# Mutations in a nanobody designed against a Geminocystaceae ATP-binding protein

The target was an ATP-binding protein from Geminocystaceae, possibly a single domain of it.

Target sequence: MEVFKQTSFIVNSDLVCLAEVLNQYETLKIDDISRQHWLECQLALAEGFTNAVRHAHKNKPKETAIEIYISVTPTSITIKIWDSGQPFNLIAFRELMGKKQDQLNTGGRGIEIIAKIADELSYERTSDQRNCLVMKKNFASVSL

Starting nanobody (VHH), numbered sequentially rather than by an antibody scheme: EVQLVESGGGLVQAGGSLRLSCVASGITVEDSSLAWYRQPPGNERDWVATIIEEVGLYADSVKGRFTVSRDNAKNTLYLQMNSLEPEDTATYYCWDFNDKIWGQGTLVTVSS

Structure prediction before any mutation:
């Protein structure tokens, strides 16, 4: 039987909540995932949350909800982050994803680092008038 | 050109403290995903700490003893290392996730 851990939670759109977000991620740790892959996905989660706070929710109250779903199996990590930002944010995302990764600028854009980490990445409008960032990292099986 | 230059390593007695610096050029530490790694003698590089938006993330082996921070005005990432143990002996590296660049490293030796 494949190990499966998941969590779903809501936090405020406030960078002080990042520690709680990362603590939730830590509860899902399993031995099957290499330290390096675990850290990369942790970074991607942190950057995805920060993107929701600083960019998607620019000019929104700190009480604006960010919903996060994380699932972990021995062969994958899936992270979903819902924000209440404007649909226009999707246009900027699509322009970024049109660039090749080796052409991404140096420095500070969280979506750029997420794109370098994730095997599957999307950011799309959902029927409840939110945007959902979905990232998935797949792993090769590790010999025991 | 992106460059990361570490400094502050040296010889220290167990229980002592050191502060490492990583000075960046070609990028800004505020806008970059930077981390500290270390390579113990004869071993692979291991992650030590990352700072994201003023939140420090730490390997279990260093939690409570090490603190990562940055000074955006000096474009510098810091690692404050307290209560050092011989097992902390390693070359410490600054790593840039965005550009996949290592610094040259700074050697920390902790004697018993």
């Amino acid at each position: 039987m494949e190990v499966f851990k998941q969590t779903s939670f809501i936090v405020n759109s406030d960078l002080v909540c990042l520690a709680e977000v990362l603590n939730q991620y830590e509860t899902l740790k399993i031995d099957d995932i290499s330290r390096q892959h675990w850290l990369e996905c942790q970074l991607a989660l942190a950057e995805g949350f920060t993107n929701a706070v600083r960019h998607a929710h620019k000019n929104k109250p700190k009480e604006t909800a960010i919903e996060i779903y994380i699932s972990v199996t021995p062969t994958s990590i899936t992270i979903k982050i819902w924000d209440s930002g404007q649909p226009f944010n999707l246009i900027a995302f699509r322009e970024l994803m049109g660039k090749k990764q080796d052409q991404l600028n140096t420095g500070g854009r969280g979506i750029e680092i997420i794109a370098k980490i994730a095997d599957e990445l999307s950011y799309e409008r959902t029927s409840d008038q939110r945007n959902c960032l979905v990232m998935k990292k797949n792993f090769a099986s590790v010999s025991l | 050109e992106v460059q990361l230059v570490e400094s502050g390593g040296g010889l220290v007695q167990a229980g002592g403290s050191l502060r490492l610096s990583c000075v960046a050029s070609g990028i800004t530490v505020e806008d970059s995903s930077l981390a500290w790694y270390r390579q113990p003698p004869g071993n692979e590089r291991d992650w030590v700490a990352t700072i994201i938006e003023e939140v420090g993330l730490y390997a279990d082996s260093v939690k409570g003893r090490f603190t990562v921070s940055r000074d955006n005005a000096k474009n510098t990432l810091y690692l404050q290392m307290n209560s050092l143990e011989p097992e902390d002996t390693a070359t410490y590296y600054c790593w840039d996730f965005n550009d996949k660049i290592w610094g040259q490293g700074t050697l920390v030796t902790v004697s018993s």

All structures and binding effects were computed rather than measured, and they may be mistaken.

## Round 1: S33I and D99Y

S33I with D99Y seemed to hurt predicted binding badly, and the starting design remained the baseline. In that design, binder S33 in CDR1 hydrogen-bonded to target E47, while binder D99 in CDR3 only grazed target K116. Isoleucine lacks the hydroxyl for such a bond and needs more room. However, the variant could not be placed reliably on the target, and neither mutation could be blamed individually.

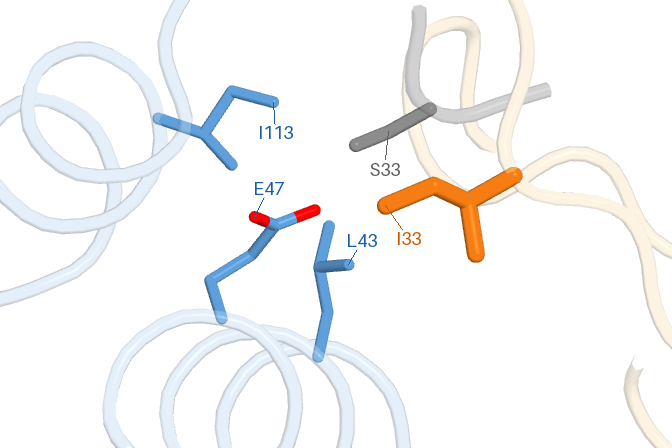
S33I near target L43, E47 and I113, with the old side chain in gray, the new one in orange and target residues in blue. Each close-up shows one of several predicted models, with close polar atoms joined by dashes; some don't hold up in repeat predictions, and the text doesn't count them.

## Round 2: I52F and N98Q

Checked in silico, I52F with N98Q looked like a major downgrade and was discarded. Binder I52 in CDR2 had rested against target L43, and binder N98 in CDR3 had made a backbone hydrogen bond to target K116. The variant gave no dependable complex. A rigid phenyl ring may have fitted poorly in the space held by isoleucine, although this pair did not isolate that effect.

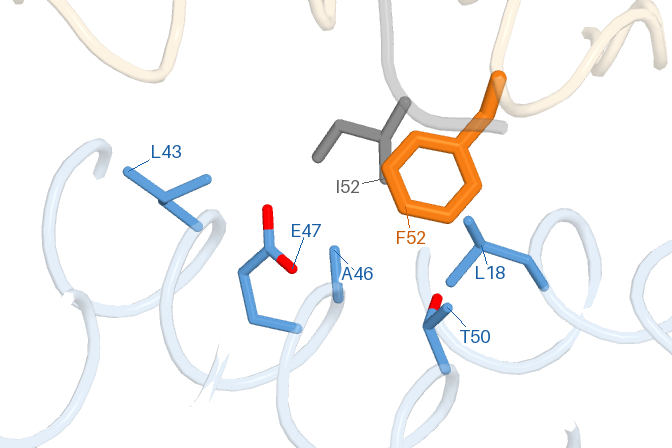
I52F with target L18, L43, A46, E47 and T50.

## Round 3: L57K and F97V

When L57K and F97V were introduced, the modelled complex was far weaker, and the baseline stood. Binder L57 in CDR2 had contacted target L22, and binder F97 in CDR3 had covered target L43 and I113. The pair put a charge at one hydrophobic contact and shrank the side chain at the other. Either could explain why no convincing binding mode emerged.

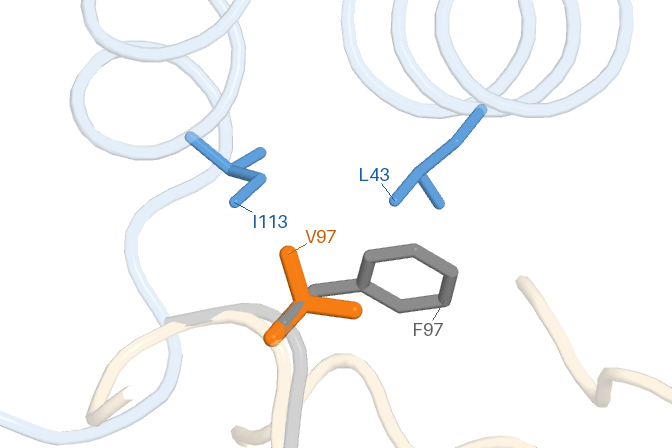
F97V laid onto the earlier design's pose, beside target L43 and I113.

## Round 4: F97L and D99S

Under F97L and D99S, predicted affinity went down sharply, so neither was kept. Leucine preserved the hydrophobic character of binder F97 but changed the shape offered to target L43 and I113. Serine removed the negative charge that binder D99 had held near target K116. The variant's orientation was uncertain, leaving the cause unresolved.

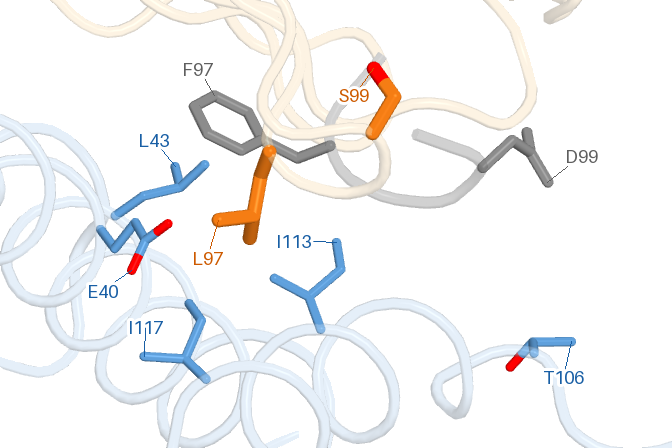
F97L and D99S with target E40, L43, T106, I113 and I117.

## Round 5: G26A and D99K

The variant carrying G26A and D99K had much lower computed affinity than the baseline and was dropped. Binder G26 in CDR1 had no consistent contact with the target, and binder D99 barely reached target K116. Reversing the charge near that lysine could have been repulsive, or losing glycine could have strained CDR1, but there was no trustworthy pose to support either idea.

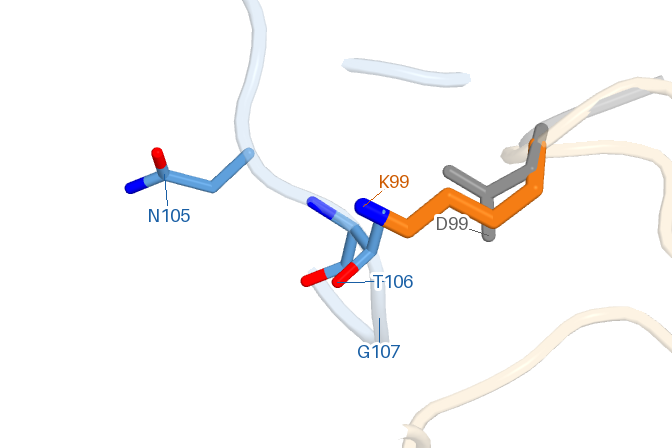
D99K laid onto the earlier design's pose, near target N105, T106 and G107.

## Round 6: I27Y and S32Q

With I27Y and S32Q, the nanobody was predicted to bind far more loosely, and the baseline was retained. Neither of these CDR1 residues had engaged the target steadily, and the variant had no well-defined placement. The contacts did not explain the loss, although larger side chains might have altered the loop's conformation.

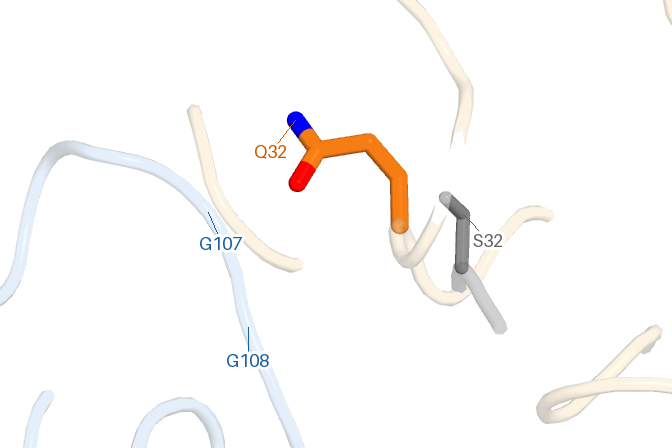
S32Q beside target G107 and G108.

## Round 7: D31Y and S33I

D31Y with S33I appeared very harmful to predicted binding and was not carried forward. Binder D31 in CDR1 had made only glancing contact with target R109, whereas binder S33 had hydrogen-bonded to target E47. As in round 1, a variant containing I33 gave no reliable complex. That recurrence suggested poor tolerance of a branched hydrophobic residue there, but a second mutation was present both times.

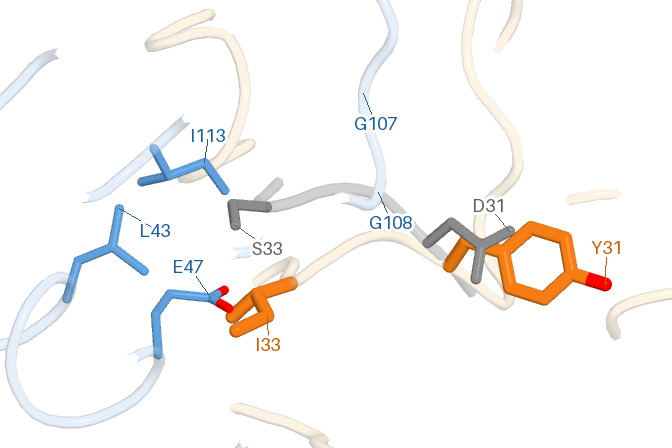
S33I and D31Y with target L43, E47, G107, G108 and I113.

## Round 8: D31S and S33P

In silico, D31S with S33P looked like a severe downgrade, leaving the baseline unchanged. The pair removed the binder's acidic group near target R109 and its hydroxyl facing target E47. Proline also restricts the backbone and lacks an amide hydrogen, so it may have distorted CDR1. The model was too uncertain to show any replacement contacts.

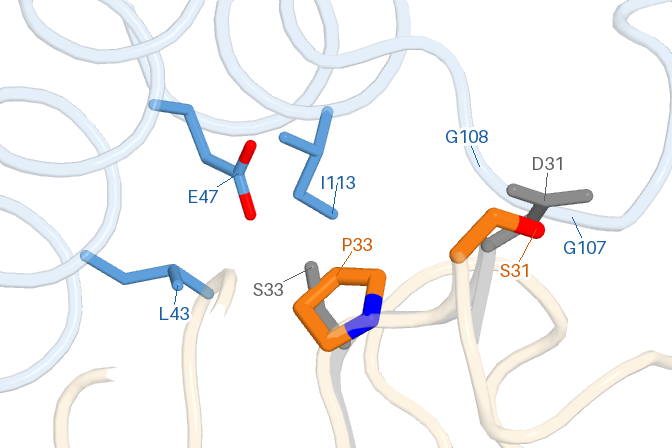
S33P and D31S laid onto the earlier design's pose, with target L43, E47, G107, G108 and I113.

## Round 9: E53D and L57V

Once E53D and L57V were introduced, the predicted complex was much weaker, and both were rejected. Binder E53 in CDR2 had lain along target L15, T50 and R54, forming a salt bridge with the arginine, while binder L57 had touched target L22. Each mutation conserved the chemistry but shortened the side chain by a carbon. Lost reach was a plausible cause, though no credible pose was available to confirm it.

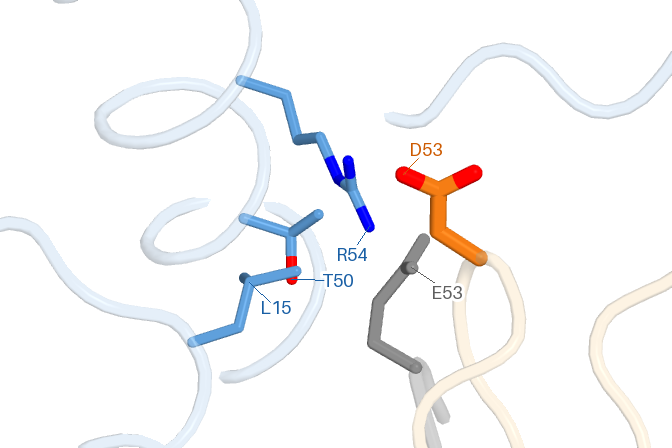
E53D with target L15, T50 and R54.

## Round 10: N98Y and D99N

Under N98Y and D99N, predicted affinity went up, and this variant became the baseline. Binder Y98 kept the backbone hydrogen bond that N98 had made to target K116. It also packed against target E112, I113 and K116 and hydrogen-bonded to E112. Binder N99 made no persistent contact, where D99 had brushed target K116. Elsewhere, framework Y37 gained a hydrogen bond to target Q36, and binder S33 lost its bond to target E47.

Tyrosine suits such a mixed surface because its ring can cover aliphatic carbons while its hydroxyl meets polar groups. The contacts pointed to Y98 as a contributor, but its effect was not separated from the removal of charge at position 99.

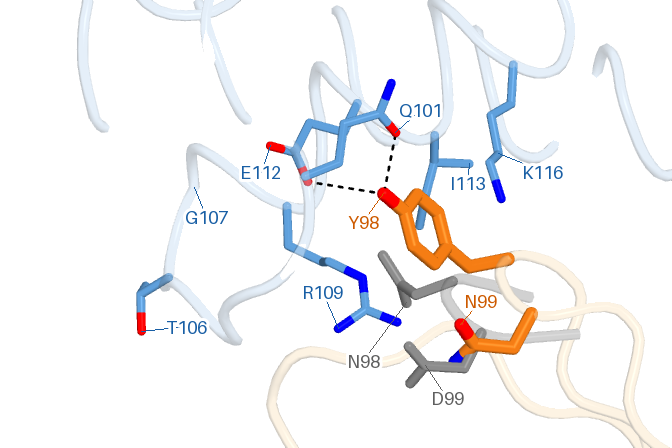
N98Y and D99N with target residues including T106, E112, I113 and K116.

## Round 11: L57R

The L57R variant showed greatly decreased computed affinity relative to the new baseline and was set aside. Binder L57 had been packed against target L22 and Q42, and with arginine the nanobody could no longer be positioned with confidence. This single mutation, consistent with the L57K pair in round 3, suggested that a long cationic side chain was a poor match for this partly hydrophobic patch.

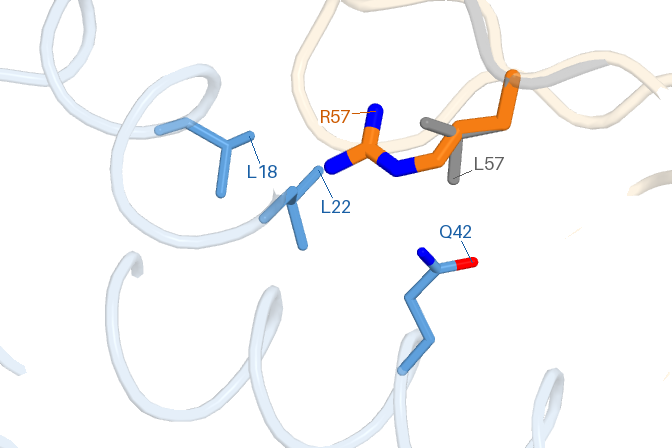
L57R laid onto the earlier design's pose, near target L18, L22 and Q42.

## Round 12: F97I

With F97I, the nanobody was predicted to bind much more tightly, and the mutation entered the baseline. Binder F97 had by then been contacting target E40 and L43. I97 retained those partners and added target L39 as the pose shifted. Binder T50 also gained contact with target L39, and binder I52 moved from target L43 to L22 and Q42. Binder Y37 lost its hydrogen bond to target Q36, and binder L57 left target L22.

The compact, β-branched isoleucine probably let the nanobody settle more favorably against the target helix bearing L39 and L43. Valine and leucine had fared badly here, but alongside other mutations and in an earlier background, so smaller size alone was not established as the cause.

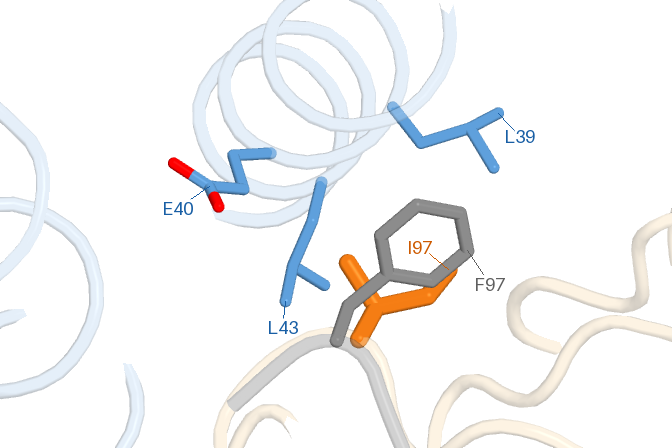
F97I with target L39, E40 and L43, the old binder being laid onto the new pose.

## Round 13: I97F and Y98I

I97F with Y98I seemed to weaken modelled binding greatly, and the baseline was kept. Binder position 97 still contacted target L39, E40 and L43, and position 98 still contacted target I113 and K116. The losses lay elsewhere: binder T50 and W95 came away from target L39, and binder I52 from target L22, although binder Y37 regained its bond to target Q36. Restoring phenylalanine plausibly undid the fit achieved in round 12, while the contribution of Y98I remained unknown.

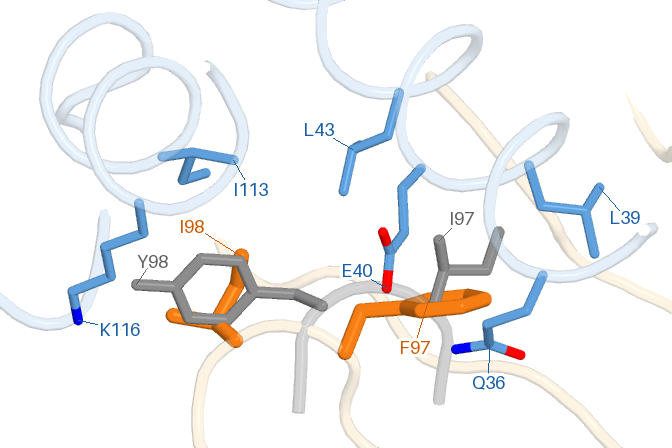
I97F and Y98I with target Q36, L39, E40, L43, I113 and K116.

## Round 14: I52F

Assessed in silico on its own, I52F looked like a large downgrade and was not retained. Binder I52 had contacted target L22 and Q42, whereas F52 lay against target L43, A46 and E47. Binder T50 lost target L39, and binder V55 lost target L22.

Several apparent gains failed to compensate. Binder L57 returned to target L22, binder Y98 hydrogen-bonded to the backbone of target N105, and binder E53 no longer sat close to the like charge of target E47. In line with round 2, the ring seemed to disrupt the packing of CDR2.

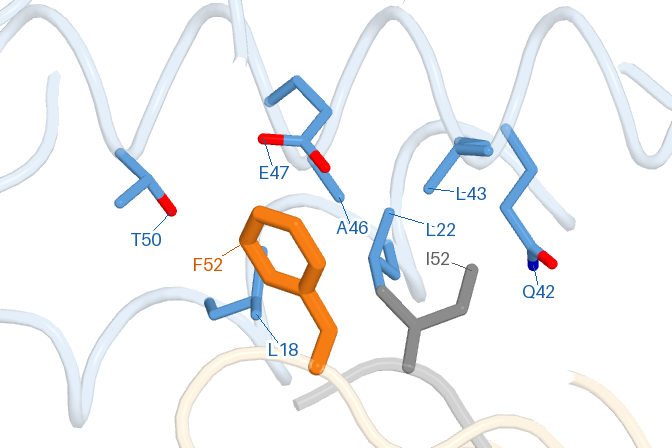
I52F with target residues including L22, Q42, L43, A46 and E47.

## Round 15: Y98W

When Y98W was introduced, the computed complex was weaker, so tyrosine stayed. Binder W98 preserved the contacts of Y98 with target I113 and K116 and extended to target I117. The contacts therefore did not account for the decline. The larger indole may have fitted this partly polar surface less well, despite reaching further across it.

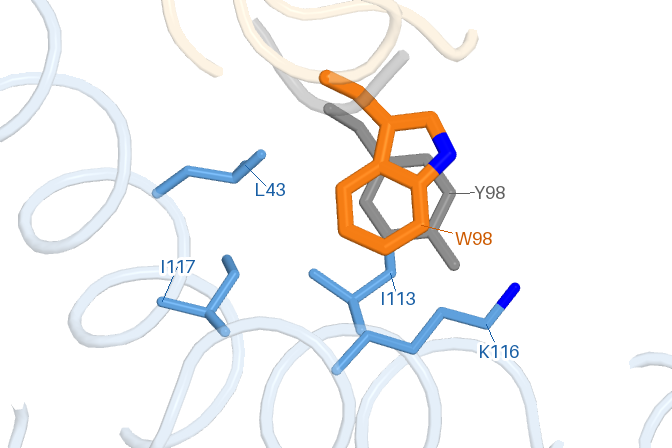
Y98W with target L43, I113, K116 and I117.

## Round 16: S33G and E53A

Under S33G and E53A, expected affinity rose, and both mutations joined the baseline. Binder S33 had packed against target L43, which G33 only skimmed. Binder E53 had contacted target L18 and formed a salt bridge with target R54, but it had also lain near the negative charge of target E47. A53 kept just a marginal contact with target L18, and binder I52 regained target L43.

Relief of charge repulsion may have outweighed the lost salt bridge, and smaller side chains may have allowed closer packing nearby. This reading fitted the poor results of pairs containing the larger I33 or P33, or the still acidic D53, but neither mutation could be credited alone.

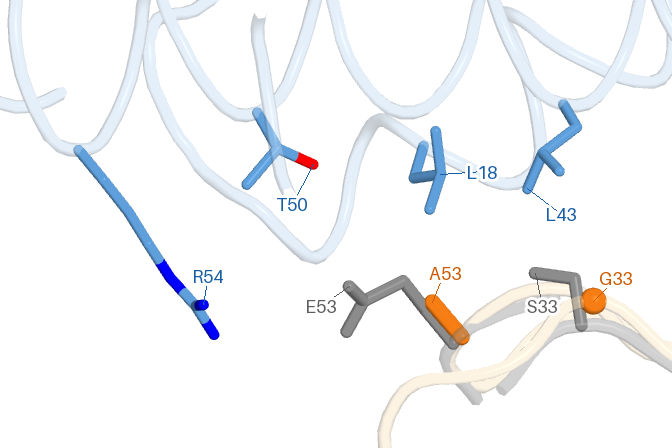
E53A and S33G with target L18, L43, T50 and R54.

## Round 17: A35L and Y98D

The variant with A35L and Y98D had far lower predicted affinity than the baseline and was discarded. Binder A35 in CDR1 had lightly touched target L39, and binder Y98 had leaned on target I113 and K116. No reliable arrangement was found for the variant. Leucine may have crowded the interface, while aspartate replaced a broad packing surface with a charge that is costly to bury beside isoleucine.

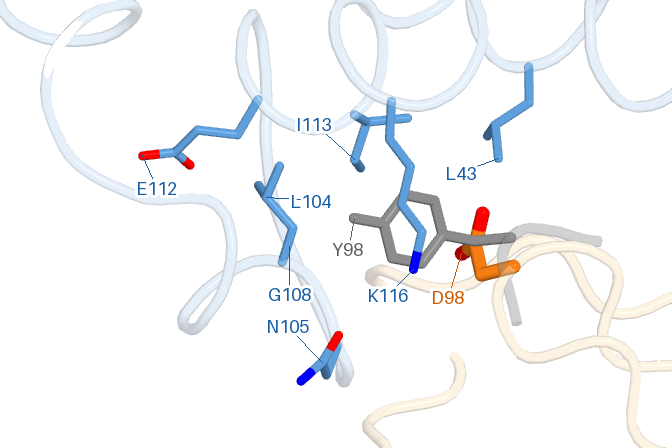
Y98D laid onto the earlier design's pose, with target residues including E112, I113 and K116.

## Round 18: I97T and N99Y

With I97T and N99Y, the nanobody was expected to bind more loosely, and the baseline held. Binder T97 kept contact with target L39 and E40 but lost target L43, and binder W95 lost target L39. Binder Y99 had no steady partner, where N99 had grazed target T106. Threonine is β-branched like isoleucine but shorter and polar, so reduced hydrophobic packing was a likely cause, although N99Y could have contributed.

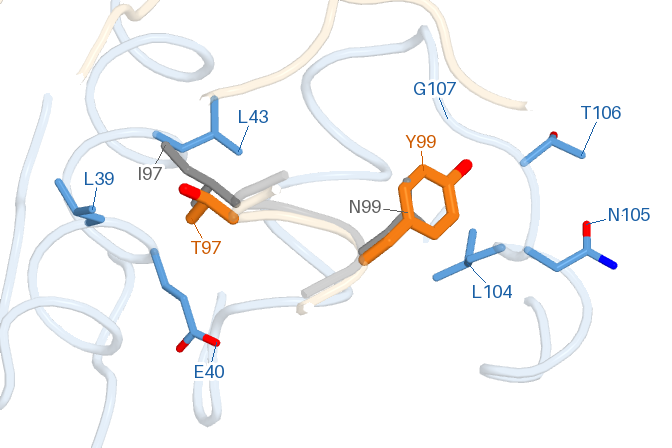
I97T and N99Y with target residues including L39, E40, L43 and T106.

## Final design: S33G, E53A, F97I, N98Y and D99N

The best design was the round 16 variant, which also carried the mutations from rounds 10 and 12. It was predicted to bind far better than the starting nanobody, and its interface was modelled with confidence.

Final sequence: EVQLVESGGGLVQAGGSLRLSCVASGITVEDSGLAWYRQPPGNERDWVATIIAEVGLYADSVKGRFTVSRDNAKNTLYLQMNSLEPEDTATYYCWDIYNKIWGQGTLVTVSS

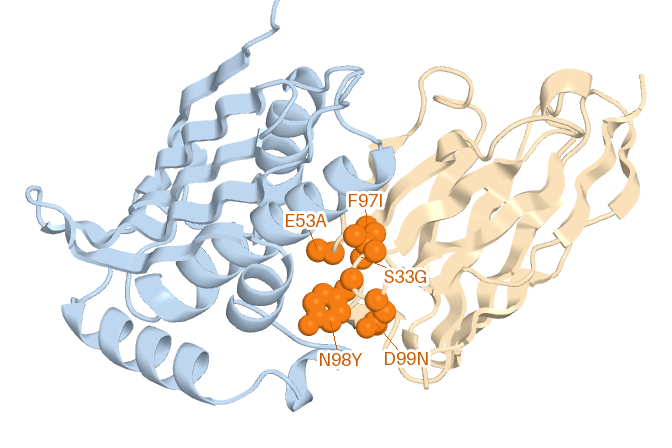
The final complex, with the target in pale blue, the binder in pale orange and side chains that differ from the start as orange spheres.

## What the predictions favored

The predictions favored a closely fitted, largely hydrophobic surface against the target's helices. Target L39 was central, contacted by binder Y37, T50, W95 and I97, with I97 also reaching target E40 and L43. Binder I52 spanned target L22, Q42 and L43, binder V55 covered target L18, A19 and L22, and binder Y98 lay against target I113 and K116. Framework Y37 and W47 packed against target R35, and binder K100 formed a salt bridge with target E40.

On the binder, single mutations supported isoleucine over phenylalanine at positions 52 and 97, tyrosine over tryptophan at 98, and leucine over arginine at 57. Paired mutations gave less direct support for glycine at 33, alanine at 53 and asparagine at 99. With the same caveat, they argued against bulk at 33 or 35, a polar residue at 97 and an acid at 98. Overall, the models preferred branched aliphatic side chains against the target's leucines, small residues beside them, and no acidic group close to target E47, even at the price of a salt bridge.